Designing a minibinder against an Eggerthella lenta autolysin

This site on the bifunctional autolysin of Eggerthella lenta poses a mixed chemical problem. Leucines, prolines and phenylalanines lie among acidic side chains and exposed backbone, so a binder has to cover greasy surface without stranding polar groups. The binder here is a helical minibinder of 94 residues. All structures and effects are computed, each outcome coming from a comparison of predicted interfaces rather than from measurement.

Target sequence: MRDRSQRLHWIETLIGKDRQEARRNNALVIPTDDGDMAIAFSSIVEVVAASRVQPLALLPEQFCGVLFRGNELAPIVDTRAPDTGPGHVVLVEGEGCLLGLQFYGTPYVVDLDETEHALLAIERRPSFPSETLPLLDIDAVAKALLALD

Starting binder: RRRRRSRVVRAFLRFYEELVDIIEDNDGDDDELLRDLLERVDRFGDRMYRRNGVSPRQARLYAKLLRLMIKRLLESPNREEAIEQDRRVVDRLL

Computed backbone of the complex, before any changes:
């Protein structure tokens, strides 16, 4: 029984539980083609099903679509893992911009204070020691998107 | 909040549709067309910020996306299928 609605509810429950414990420094870890990547809860707006993404064919190749949320539109980047499963989007905010990261597979939550991690600078291929979890810099991602030529 | 949601999204989709129509109807100079379209995108970004309450950075993001889409459309030799797909998406959402 692998219902997308059940997985989305489980992810939302994980995020909601940790927000109630607001003094924790938590991150959502998503699988990507470049390995697992962490996103600080402070940057997360919402997690939604990838079926809500609208694929606009004329979007630049960096984007797999757009997602409409309230009175806002978010461009969505696909982080594509090698093996695909049901897809989700983590909507994030950085530099006043709403954007999304589409991922596949099962995310999990870590406490950044108990996990060795390093802030990932955008536009660099990660060079990971196997024990270091990259923490994605959402503000840097947003700045890079605004700077695209 | 639902009404504001629909207004900004509809404005984006109608503007995108307008840009595609202008490009499809153009028989003239591509350089002059590009300048006109980019100026229209700048004015659209200003309207989102000033008249629809979109944050300045979000409005810049919308304008950036539209500029990149215009460039891709003008440079693509096989764009007709992409245009039809995007029109179906826009029609469904409007």
């Amino acid at each position: 029984m692998r219902d997308r609605s059940q997985r989305l509810h489980w992810i939302e429950t994980l995020i909601g539980k940790d927000r109630q414990e607001a003094r924790r420094n938590n991150a959502l870890v998503i699988p990507t083609d470049d390995g697992d990547m962490a996103i600080a809860f402070s940057s997360i707006v919402e997690v939604v099903a990838a079926s809500r993404v609208q694929p606009l064919a004329l979007l630049p190749e960096q984007f797999c679509g757009v997602l409409f949320r309230g009175n806002e539109l978010a461009p969505i980047v696909d982080t594509r893992a090698p093996d695909t499963g049901p897809g989700h989007v983590v909507l994030v905010e950085g530099e006043g911009c709403l954007l999304g990261l589409q991922f596949y597979g099962t995310p999990y939550v870590v406490d950044l204070d108990e996990t060795e991690h390093a802030l990932l600078a955008i536009e660099r291929r990660p060079s990971f020691p196997s024990e270091t979890l990259p923490l994605l810099d959402i503000d840097a991602v947003a700045k890079a998107l605004l700077a695209l030529d | 909040r639902r009404r504001r949601r629909s207004r900004v999204v509809r404005a984006f989709l109608r503007f995108y549709e307008e840009l595609v129509d202008i490009i499809e109807d153009n028989d003239g100079d591509d350089d002059e067309l590009l300048r006109d379209l980019l100026e229209r995108v700048d004015r659209f970004g200003d309207r989102m910020y000033r008249r629809n309450g979109v944050s300045p950075r979000q409005a810049r993001l919308y304008a950036k996306l539209l500029r990149l889409m215009i460039k891709r459309l003008l440079e693509s030799p096989n764009r007709e299928e992409a245009i039809e797909q995007d029109r179906r998406v826009v029609d469904r959402l409007l």

Each step makes swaps in the incumbent, the best design so far. Residues belong to the binder unless marked as the target's.

1. Is V20->I/M69->Q/R92->D predicted to let the binder engage the target more strongly? No, far less strongly. R92, in helix 4, hydrogen-bonds to target Q54, and the shorter, acidic aspartate loses that link, a plausible cost. In helix 3, Q69 keeps methionine's contact with target L59 but not L58. Position 20 stays off the interface.

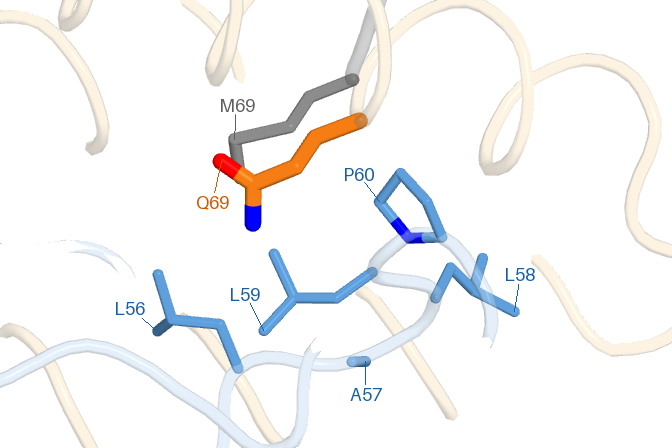
M69->Q beside target L56 to P60, with the old side chain gray, the new one orange and the target's residues blue. Dashes in these pictures mark polar contacts in a single prediction; some don't hold up in repeat predictions, and the text doesn't count them.

2. Does Q58->W/D86->I improve or worsen predicted binding? It worsens it greatly. Q58, in helix 3, hydrogen-bonds to the backbone of target L73 and L98; tryptophan lies against those residues and bonds to target G96 instead. In helix 4, isoleucine only grazes target A57 and L58, whose backbone D86 bonds to. Either larger side chain may fit poorly.

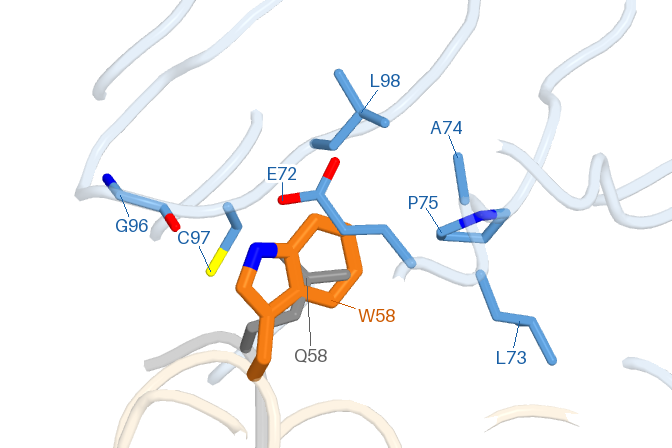
Q58->W among target E72 to P75 and G96 to L98.

3. Should you prioritize V8->L/F12->Y/L61->V? No, predicted binding falls steeply. The shorter V61 still meets target P75 and C97 but no longer reaches L146. In helix 1, position 8 loses its backbone hydrogen bond to target N71, while Y12 stays against target L73, perhaps bringing a hydroxyl into greasy surroundings.

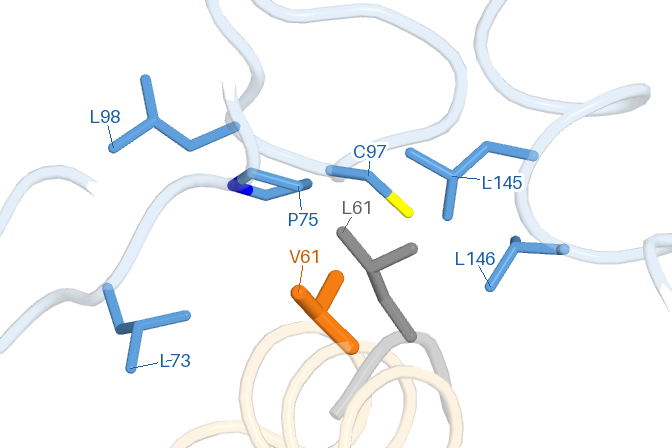
L61->V near target P75, C97 and L146.

4. How would you characterise S6->N/L61->F/L93->I? As unfavourable: modelled binding suffers. F61 and I93 keep the leucines' partners, and position 6 still only brushes target G70 and N71. However, K64 loses its hydrogen bond to the backbone of target L146, possibly because the nearby ring at 61 alters the fit.

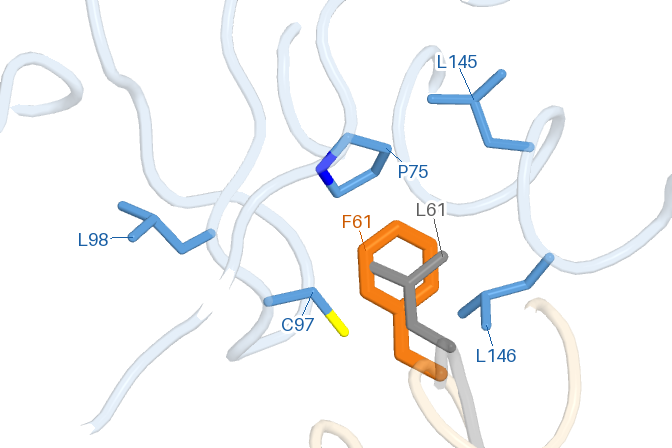
L61->F near target P75, C97 and L146.

5. Is R60->A/A63->G/Q85->D expected to strengthen the binder's hold? No, it holds about as strongly. Position 60 hardly meets target L146 in either form, and 63 has no lasting contact. D85 gives up glutamine's hydrogen bond to the backbone of target P55, which suggests that bond is dispensable.

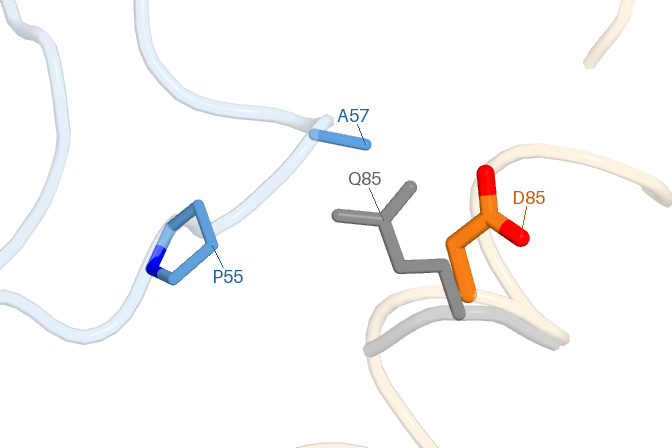
Q85->D beside target P55 and A57.

6. Does L65->M/M69->Q help or hurt in the model? It helps, and this design becomes the incumbent. Flexible M65 trades leucine's contacts with target F63 and P75 for L59 and V66. Q69 still rests against target L58 and L59 and adds a hydrogen bond to the backbone of A57, which methionine's side chain cannot donate. R57 also moves its salt bridge from target E95 to D139. Q69 fared badly with its step 1 companions, so context seems to matter, and neither swap earns sole credit.

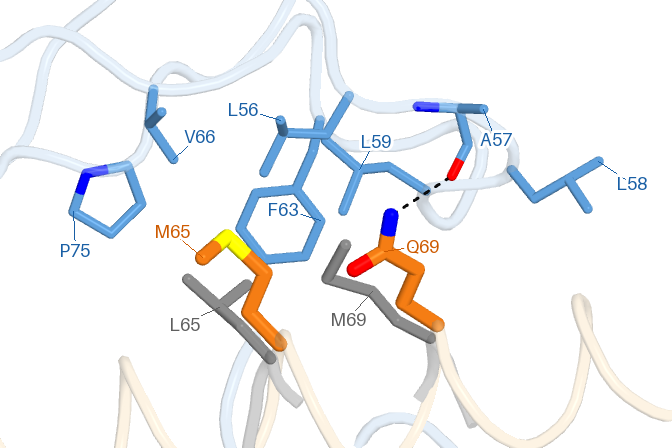
L65->M/M69->Q near target A57, L58, L59, F63, V66 and P75.

7. Does R7->K/K64->A/K71->G deserve priority? No, computed binding drops sharply. K64, in helix 3, lies along target L146 and L148 and hydrogen-bonds to their backbone at the end of a target helix, a natural place for a positive charge. Alanine loses all of this, the likeliest cause. Positions 7 and 71 have little or no contact, though glycine may also loosen helix 3.

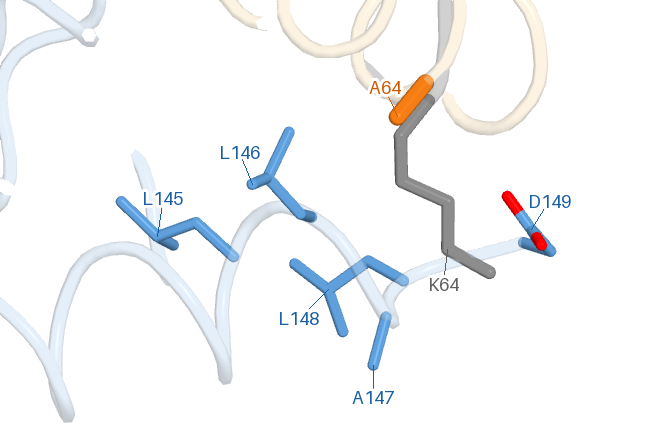
K64->A beside target L145 to D149.

8. What is the predicted effect of V8->D/V9->Y? It is unfavourable. D8 replaces valine's close contact with target N71 with a hydrogen bond between backbones, and Y9 touches target N71 as well as F68. The contacts don't explain the decline, though added charge or bulk may suit this end of helix 1 poorly.

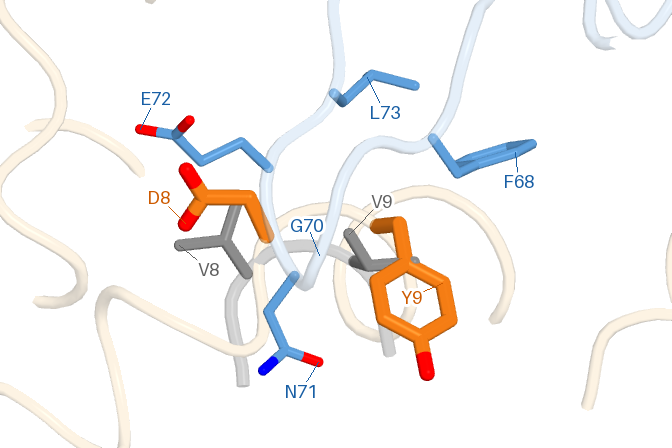
V8->D/V9->Y near target F68 and G70 to L73.

9. Will Y16->F/E80->A tighten the modelled interaction? No, it stays about the same. Without the hydroxyl, the ring at 16 in helix 1 settles against target L56, while D86 loses its contact there, so the changes may offset each other. Position 80 makes no regular contact.

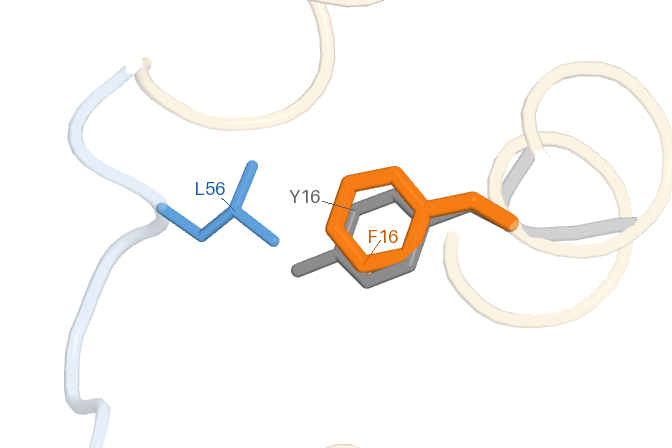
Y16->F beside target L56.

10. Is predicted binding better or worse with F12->Y/L13->F? Much worse. F13 gains contact with target L56 and Y12 stays against target L73, but R57 returns from target D139 to E95. Tyrosine at 12 also appears in step 3, hinting that its hydroxyl is unwelcome, although the extra ring at 13 could displace the binder too.

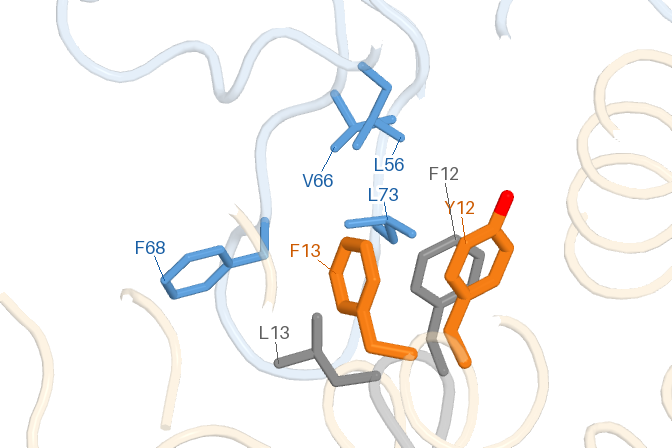
F12->Y/L13->F near target L56, V66, F68 and L73.

11. Should L68->I/D86->R/L93->Y be made ahead of the incumbent? No, expected binding falls a long way. I68 keeps target P60 and L148 but loses D149. R86 exchanges aspartate's contacts with target L56 and A57 for L58, and Y93 leaves target Q54 and F68 for P55. The larger side chains plausibly push helix 4 out of position.

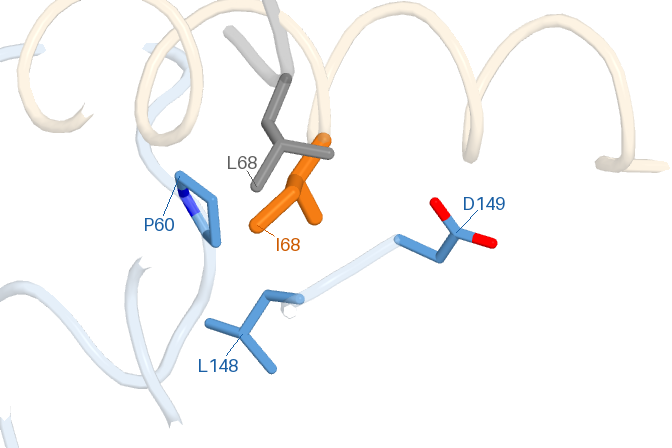
L68->I near target P60, L148 and D149.

12. How does S6->Q/R7->Y affect modelled binding? It is neutral. In the loop before helix 1, glutamine sits more loosely against target N71 than serine does, and tyrosine loses arginine's faint touch on the same residue. These side chains appear peripheral.

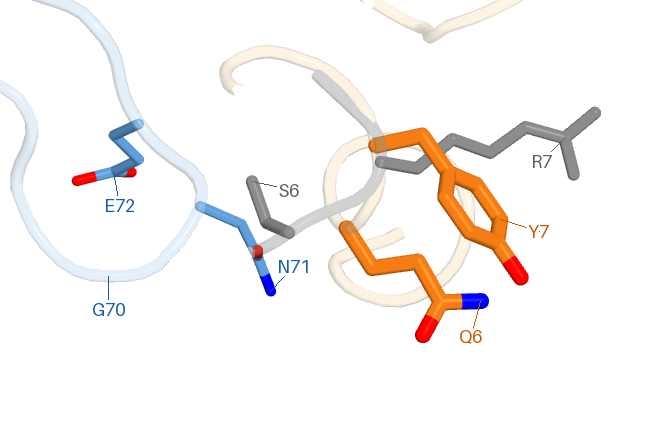
S6->Q/R7->Y near target G70, N71 and E72.

13. Is S6->N/L73->V predicted to make the binder engage more strongly? No, much less strongly, even though N6 gains hydrogen bonds to target G70 and N71. The binder's V73 still touches target L58, but valine is shorter than leucine and less suited to a helix. R57 again trades target D139 for E95, so a shifted fit may outweigh the new bonds.

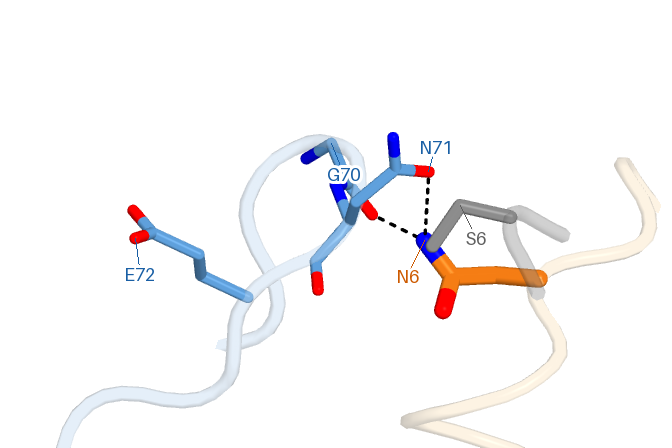
S6->N near target G70, N71 and E72.

14. Does Y16->F/R60->A/D86->A improve or worsen the predicted binding? It improves it, giving a new incumbent. F16 has no lasting target contact and A60 remains marginal. A86 gives up aspartate's hydrogen bond to the backbone of target A57 and only skims A57 and L58. Meanwhile V9, F12 and L68 gain contacts with target L73, L56 and F63 respectively. The first two swaps appeared in neutral steps, so removing charge and bulk at 86 is the likeliest benefit, though it is never tested alone.

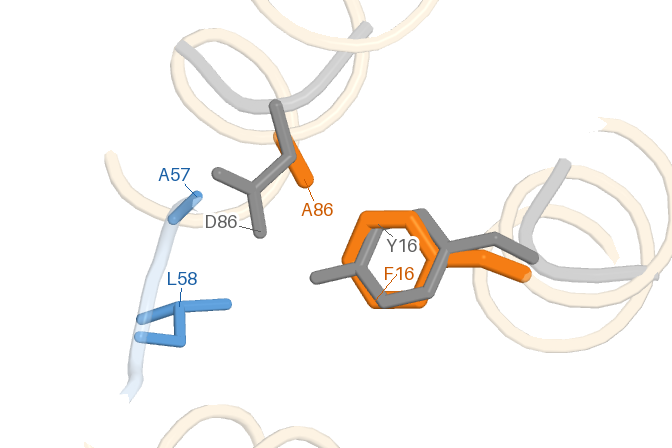
Y16->F/D86->A with target A57 and L58, the old binder laid onto the new pose.

15. Is K64->N/L93->I worth prioritizing? No, computed binding falls. N64 hydrogen-bonds to the backbone of target L145 and L148 but lacks lysine's charge and its snug contact with target L146 and L148. I93 keeps target F68 and loses Q54. Hydrogen bonding alone seems an incomplete substitute at 64.

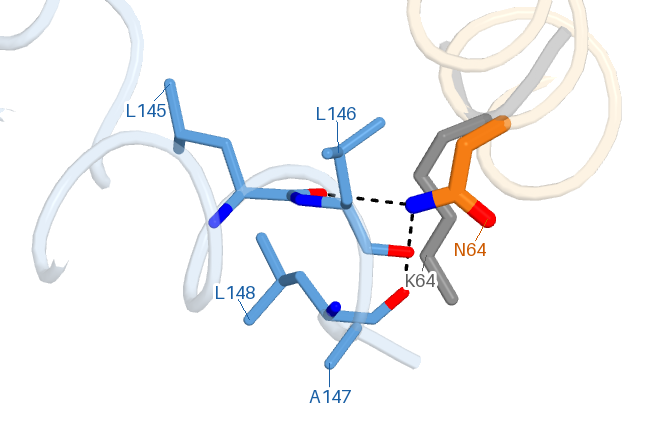
K64->N beside target L145 to L148.

16. How would you describe the effect of A86->F/R92->A? Unfavourable, with weaker predicted binding. F86 presses against target A57 and L58, but A92 loses arginine's hydrogen bonds to target Q54 and the backbone of P55. L68 also loses target F63. Both crowding at 86 and the missing arginine would fit earlier steps.

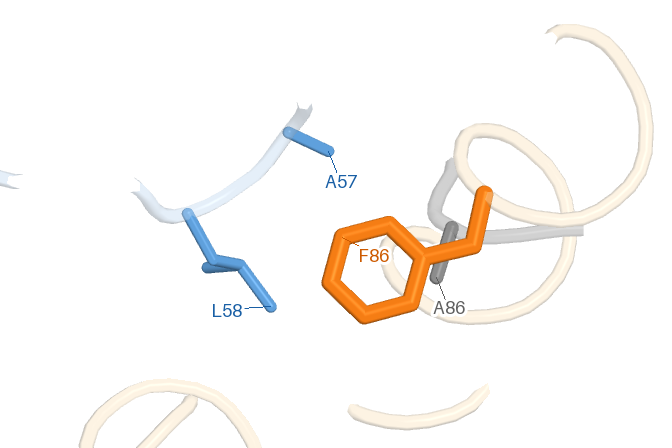
A86->F beside target A57 and L58.

17. Will F12->A/K64->R strengthen engagement in the model? No, it weakens it greatly. Alanine cannot bridge target L56 and L73 as F12 does, and neighbouring V8 and V9 also lose interactions. R64 keeps lysine's backbone hydrogen bonds but no longer lies against target L146.

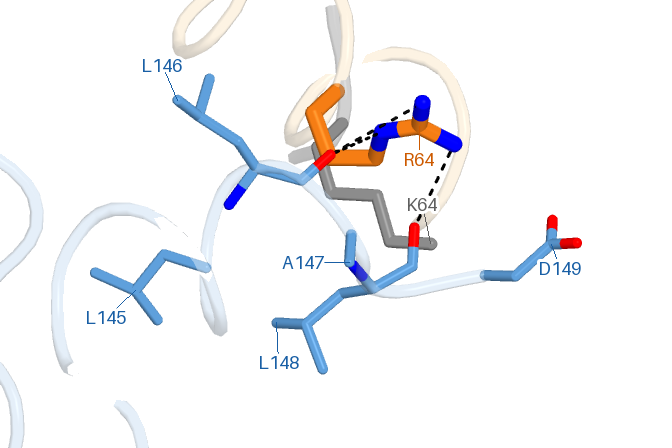
K64->R beside target L145 to D149.

18. Does F12->A/A60->L raise or lower expected binding? It lowers it. L60 only grazes target L146, as alanine does, while A12 again loses target L56 and L73. The missing ring is the probable cause, and the larger drop in step 17 suggests that arginine at 64 carries its own cost.

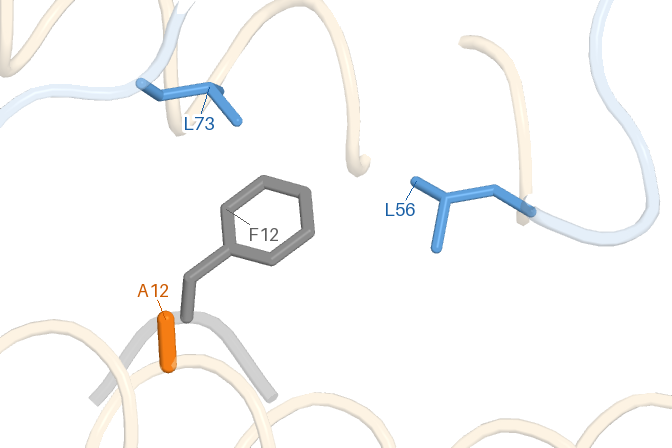
F12->A near target L56 and L73.

The best design is the incumbent from step 14, carrying Y16->F/R60->A/L65->M/M69->Q/D86->A. It is predicted to bind far better than the start, and its modelled interface is confident.

Final binder: RRRRRSRVVRAFLRFFEELVDIIEDNDGDDDELLRDLLERVDRFGDRMYRRNGVSPRQAALYAKMLRLQIKRLLESPNREEAIEQARRVVDRLL

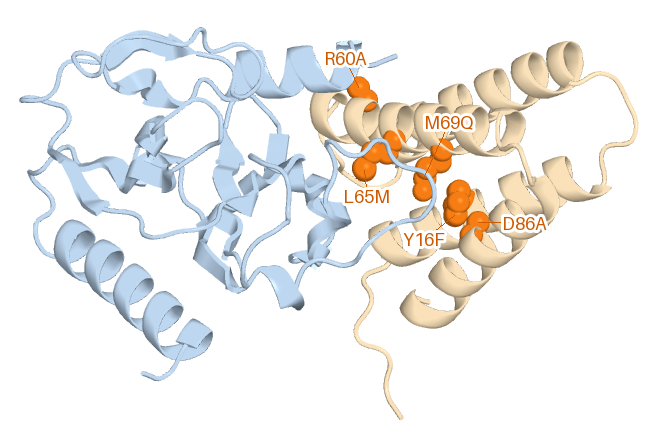
The final complex, with the target pale blue, the binder pale orange and side chains that differ from the start as orange spheres.

The predictions favour a binder whose helix 3 pairs well-fitted hydrophobic side chains with hydrogen bonds to the target's backbone. That means leucines at 61, 68 and 73, methionine at 65 against target L59, F63 and V66, and glutamines at 58 and 69. Lysine at 64 suits target L146 and L148, and R57 reaches target D139 in both improved designs.

On the flanks, the models prefer valines at 8 and 9, phenylalanine at 12 across target L56 and L73, a small neutral residue at 86, arginine at 92 by target Q54, and leucine at 93 against target F68. Positions 7, 60, 63, 80 and 85 look more tolerant. Since swaps always come in groups, these preferences are inferences. They argue against bulk at 58 or 86, tyrosine or alanine at 12, replacing K64 or R92, and exchanging interface leucines for valine or isoleucine.